Scientist: The target is a DUF86 domain-containing protein from Betaproteobacteria. Its site spans helices and loops, with hydrophobic residues bordered by charged ones.

The target sequence is: MSKDPVKPERLSDYLQDAIKRIDMASQYLSSASPEMQDRLCDEDDDAIEVNMLRDALVRCIEVVGQCLHNAQTANPELVEQHALNASGWWSMRSKISHGYDGIQYEIVLAVIQKDMPALRDKLVAALGMCERQ

The starting minibinder, 78 residues long, is: SEEEKKAKLKRKAAKLKEYLKMALAEARASGSPSAATIAQLIKELDDPENFSSALVAYLKTDMGQPSPLALFFFMHIQ

Colleague: Every structure and outcome here is a model's prediction, not an experimental result.

Scientist: Binder Leu69 rests on target Trp89 and Met92, and binder Leu71 on Ile107. Is the variant with Leu69 to Val and Leu71 to Pro stronger or weaker than the start?

Colleague: Far weaker in the prediction, with no reliable placement on the target. Proline probably disrupts the binder's helix, though this pair alone cannot assign blame.

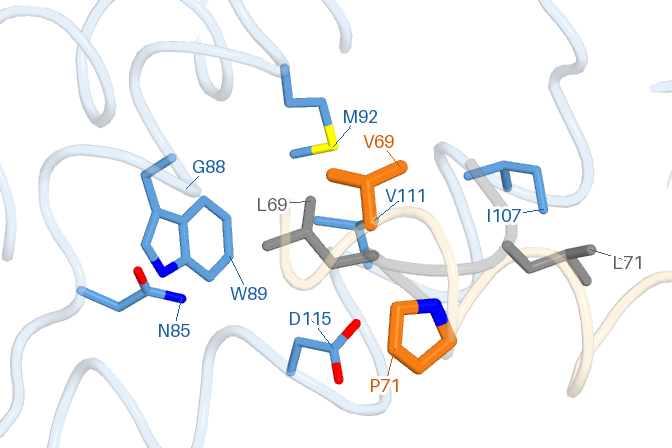
Leu69 to Val and Leu71 to Pro near target Trp89, Met92 and Ile107, with old side chains gray, new ones orange and target residues blue. The close-ups each come from a single predicted structure, whose polar contacts are dashed; only those that persist from model to model count as bonds in the text.

Scientist: Binder Ser52 hydrogen-bonds to target Glu106. How would Ser52 to Lys fare?

Colleague: Likely far better, making it the best design so far. Lysine forms a salt bridge with Glu106 and a hydrogen bond to the target's Cys41 backbone. Its reach and positive charge seem to suit this acidic edge.

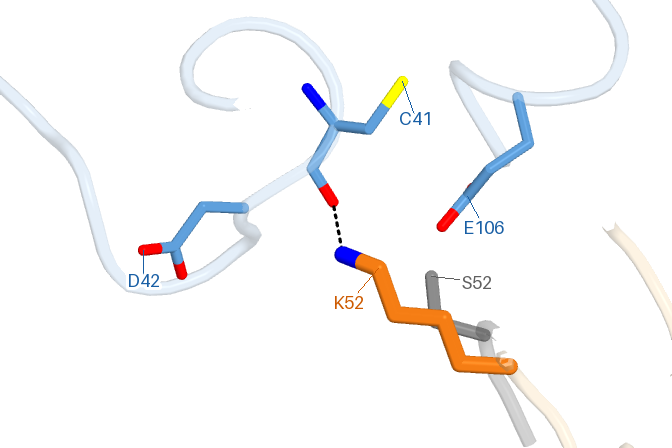
Ser52 to Lys near target Cys41, Asp42 and Glu106.

Scientist: Binder Phe72 sits among target Met92, Lys95, Ile103, Ile107 and Val108. Which describes Phe72 to Tyr, stronger or weaker than the best design so far?

Colleague: Predicted weaker, so phenylalanine stays. Tyrosine trades Ile103 and Val108 for target Ile96, and binder His76 loses its hold on target Ile103 and Gln104. The hydroxyl may fit poorly in this hydrophobic patch.

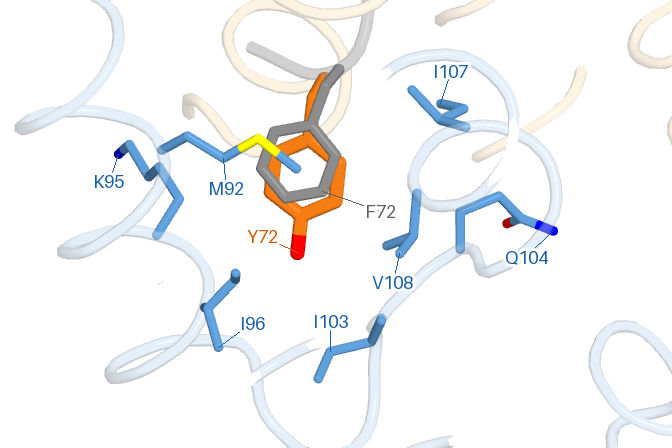
Phe72 to Tyr among target Met92, Ile96 and Ile107.

Scientist: Besides touching target Trp89 and Met92, binder Leu69 hydrogen-bonds through its backbone to Asp115. Does Leu69 to Val alone make a better binder?

Colleague: No, it is modelled on par, and leucine stays. Valine keeps those contacts and also meets target Gly88 and Val111. That implicates the proline in the earlier pair.

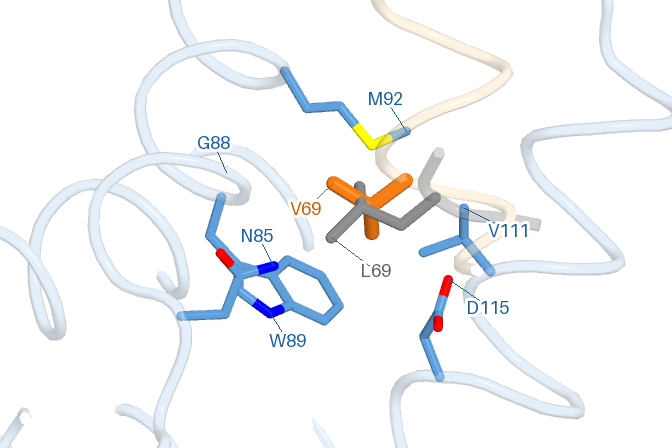
Leu69 to Val near target Trp89, Met92 and Asp115.

Scientist: Back at binder Phe72, against target Met92 and Ile107, is binding lower or higher after Phe72 to Ile?

Colleague: Predicted binding is much lower. Isoleucine makes no lasting contact, and the binder shifts. Given the tyrosine result, this patch seems to need a large, wholly nonpolar ring.

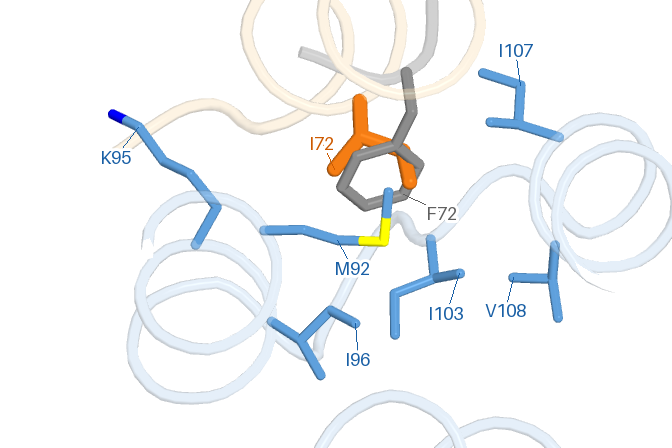
Phe72 to Ile among target Met92, Ile103 and Ile107.

Scientist: Binder Lys5 pairs with target Asp44, while binder Pro68 nestles against Ala110, Val111, Lys114 and Asp115. Is Lys5 to His with Pro68 to Met stronger or weaker?

Colleague: Far weaker, as computed. His5 only grazes target Glu43, Met68 finds no steady partner, and the binder moves so that its Pro66 takes over Ala110 and Val111. Either mutation could contribute.

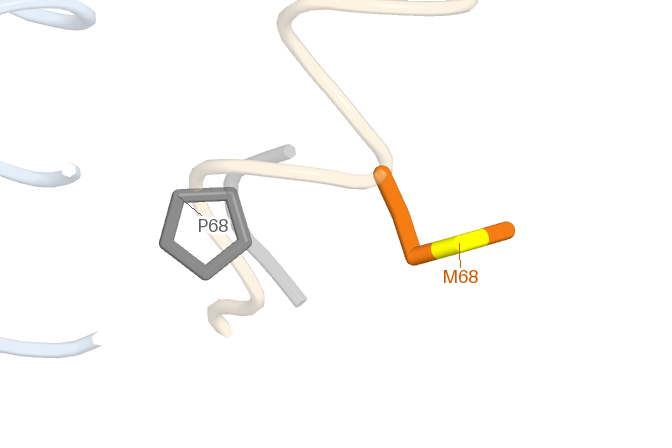
Pro68 to Met, with the old binder overlaid on the new pose.

Scientist: Binder Leu55 lies against target Gln104, Glu106 and Ile107. How would Leu55 to Trp fare alongside Lys5 to Asp, which replaces the partner of target Asp44?

Colleague: Likely far worse, and no dependable binding arrangement emerges. Aspartate may repel Asp44 and tryptophan may crowd the interface, but their effects are not separated.

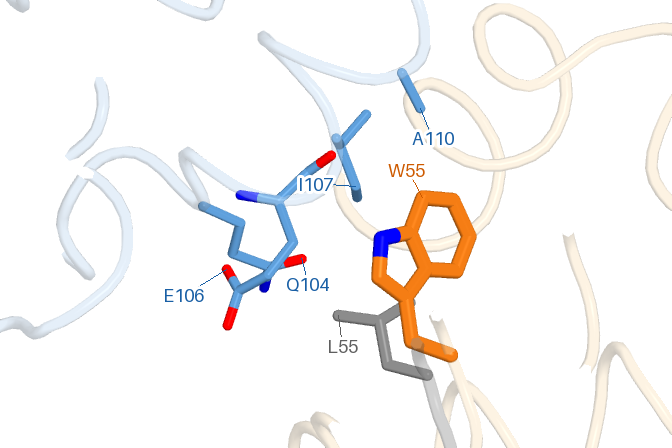
Leu55 to Trp near target Gln104, Glu106 and Ile107.

Scientist: Binder Lys8 has no regular target contact. Is Lys8 to Met better described as stronger or weaker?

Colleague: Neither; predicted binding is equivalent, and lysine stays. Methionine also makes no regular contact, which probably explains the tolerance.

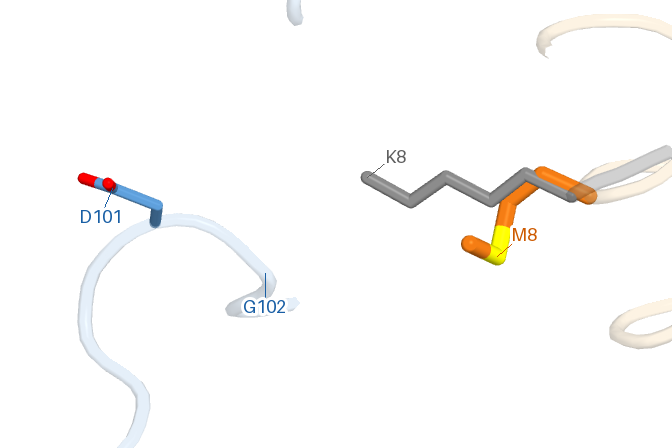
Lys8 to Met near target Asp101 and Gly102.

Scientist: Is binding lower or higher after Pro68 to Met's counterpart, Pro68 to Leu, where the binder meets target Ala110 and Val111?

Colleague: Much lower in the model. Leucine loses those contacts, and binder Pro66 again slides in. Both replacements accompany a similar shift, suggesting that proline's compact, rigid ring seats this helix.

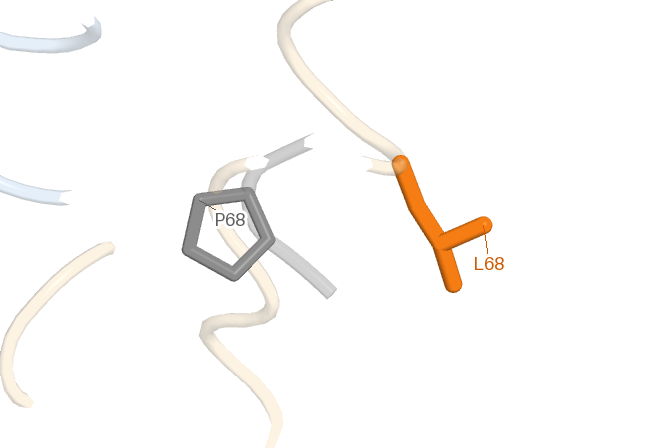
Pro68 to Leu, with the old binder overlaid on the new pose.

Scientist: Ser67, in a binder loop, hydrogen-bonds to target Asp115. Does Ser67 to Ala make a better binder?

Colleague: No, it is expected to be far poorer. Alanine bonds to Asp115 only through its backbone, and the binder shifts, pulling its Leu59 off target Glu106 and Ile107. The hydroxyl may help shape the turn into the following helix.

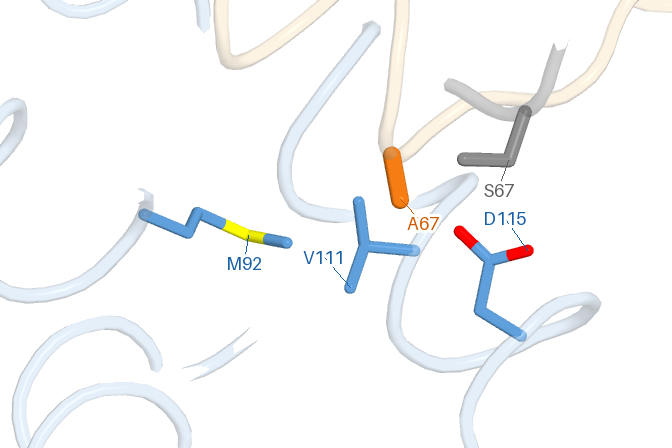
Ser67 to Ala near target Val111 and Asp115, with the old binder overlaid on the new pose.

Scientist: Binder Phe73 touches only target Ser91. Is Phe73 to Asn stronger or weaker?

Colleague: Predicted stronger, so it joins Lys52 in the best design so far. Asparagine hydrogen-bonds to target Ser91 and the backbones of Gly88 and Met92, and touches Lys95. Its amide apparently satisfies polar groups that the ring cannot.

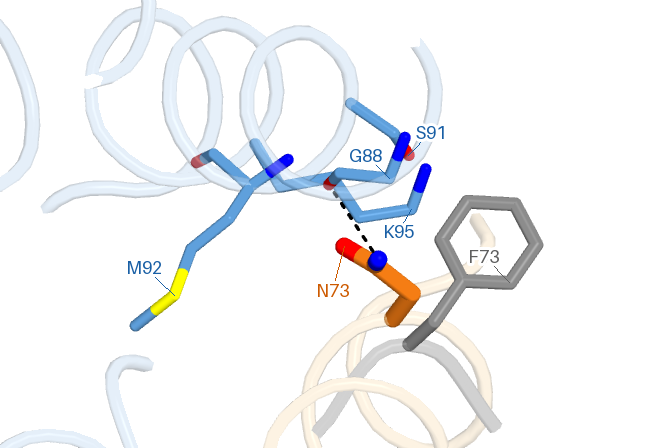
Phe73 to Asn near target Gly88, Ser91, Met92 and Lys95.

Scientist: Binder Pro66 lacks a steady contact, and binder Ile77 just brushes target Lys95. How would Pro66 to Lys with Ile77 to Ser fare?

Colleague: Likely better, and both carry forward. Lys66 skims target Asp115, Ser77 still brushes Lys95, and binder Gln65 now meets target Lys114. Binder Ser67 loses its bond to Asp115, so that bond seems dispensable here. These contacts do not clearly explain the gain, and neither mutation can be singled out.

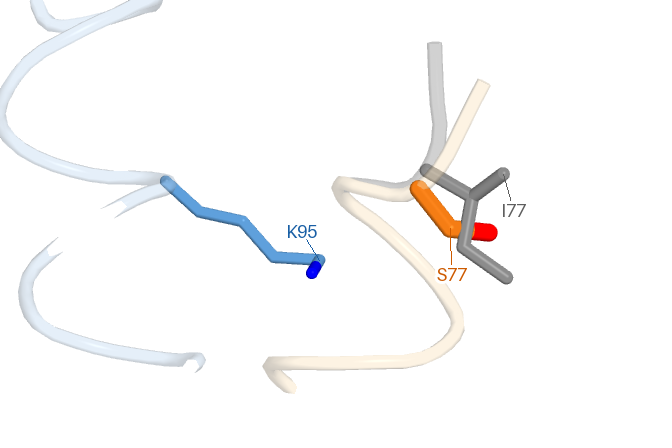
Ile77 to Ser near target Lys95.

Scientist: Binder Lys12 forms a salt bridge with target Glu43 and a hydrogen bond with Gln104. Which describes Lys12 to Arg, stronger or weaker?

Colleague: Neither; computed binding is equivalent, so lysine stays. Arginine keeps the salt bridge and rests on Gln104, suggesting that either positive side chain serves.

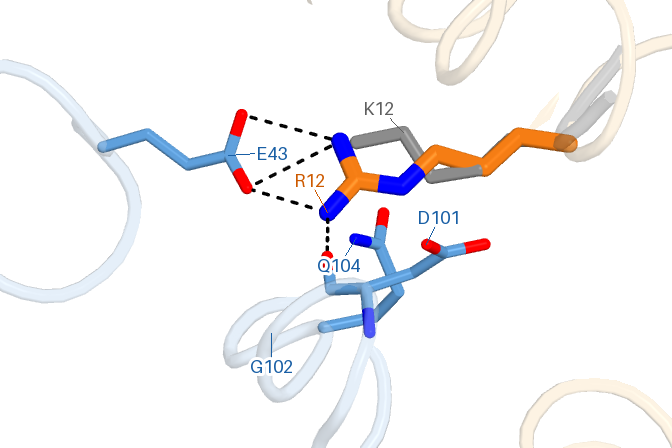
Lys12 to Arg near target Glu43 and Gln104.

Scientist: Binder His76 touches target Lys95 and Gln104, hydrogen-bonding to the latter's backbone. Is binding lower or higher after His76 to Tyr?

Colleague: Essentially the same in the prediction, so histidine stays. Tyrosine bonds to the backbones of target Gly102 and Gln104 and touches Lys95 and Ile103. Losses elsewhere, including binder Lys12's salt bridge, may offset the extra bond.

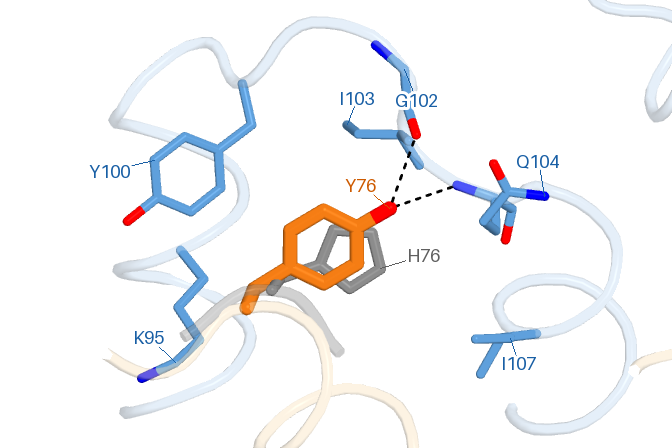
His76 to Tyr near target Lys95, Gly102, Ile103 and Gln104.

Scientist: Ser34, in the binder's second helix, makes no lasting target contact. Does Ser34 to Ala make a better binder?

Colleague: No, they are predicted to be on par, and serine stays. Alanine also sits away from the target, presumably too far to matter.

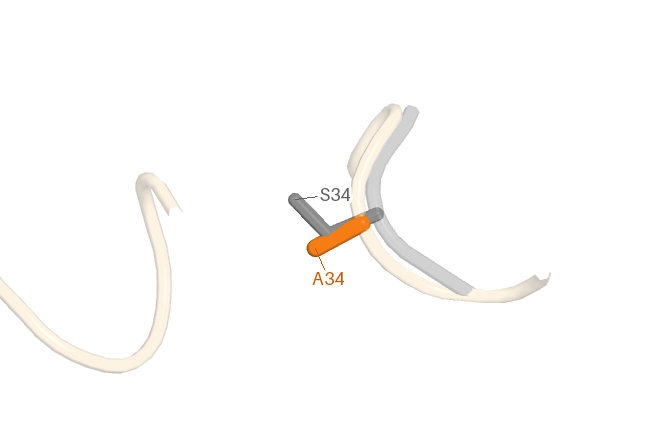
Ser34 to Ala, with no target residue close enough to draw.

Scientist: Binder Thr37 has no steady partner, while binder Leu69 now touches target Gly88, Trp89, Met92 and Asp115. Is Thr37 to Lys with Leu69 to Ala stronger or weaker?

Colleague: Neither; it is modelled about level with the best design so far and is not kept. Lys37 finds no partner either. Ala69 retains Met92 and the backbone bond to Asp115, which, as with valine, may matter more than side-chain size.

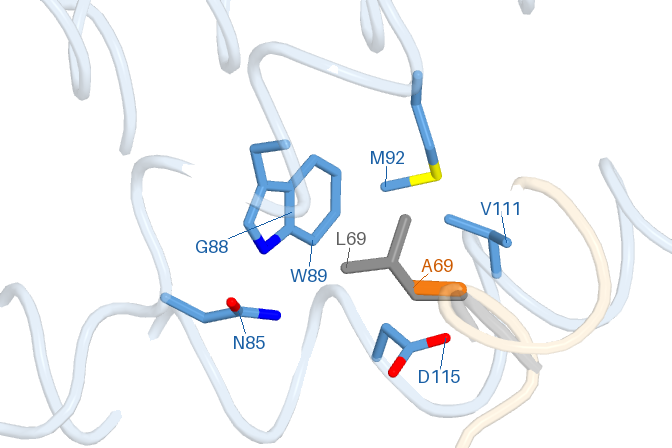
Leu69 to Ala near target Trp89, Met92 and Asp115.

Scientist: Which design is best overall?

Colleague: The one carrying Ser52 to Lys, Pro66 to Lys, Phe73 to Asn and Ile77 to Ser. It is predicted to bind far better than the start, with a confidently modelled interface.

Its sequence is: SEEEKKAKLKRKAAKLKEYLKMALAEARASGSPSAATIAQLIKELDDPENFKSALVAYLKTDMGQKSPLALFNFMHSQ

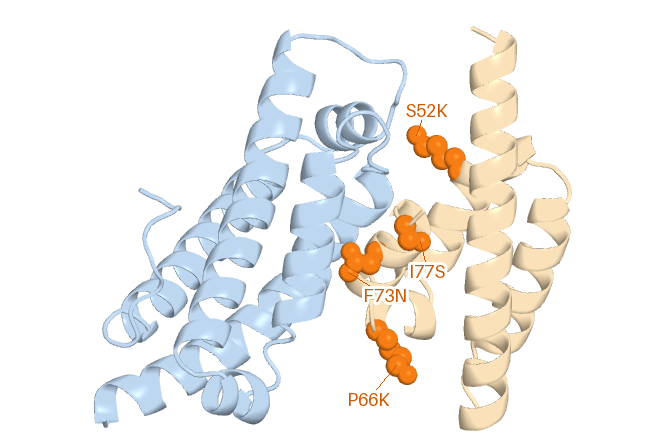
The final complex, with the target pale blue, the binder pale orange and side chains that differ from the start as orange spheres.

Scientist: What does this target want from a binder?

Colleague: The predictions favor a hydrophobic center, with binder Phe72 against target Met92, Ile96, Ile107 and Val108, and binder Pro68, preceded by Ser67, against target Ala110 and Val111. Binder Leu55, Leu71 and Met75 also cover target Ile107.

Around that center, they favor positive side chains facing acids: binder Lys52 at target Glu106, with Lys5 and Lys12 retained opposite Asp44 and Glu43. Binder position 73 prefers a small amide to a phenyl ring, and Lys66 and Ser77 help as a pair. Position 69 tolerates smaller nonpolar residues, and 76 accepts histidine or tyrosine.

They disfavor tyrosine or isoleucine at binder position 72, longer side chains at 68, alanine at 67 and, probably, proline within the helix at 71.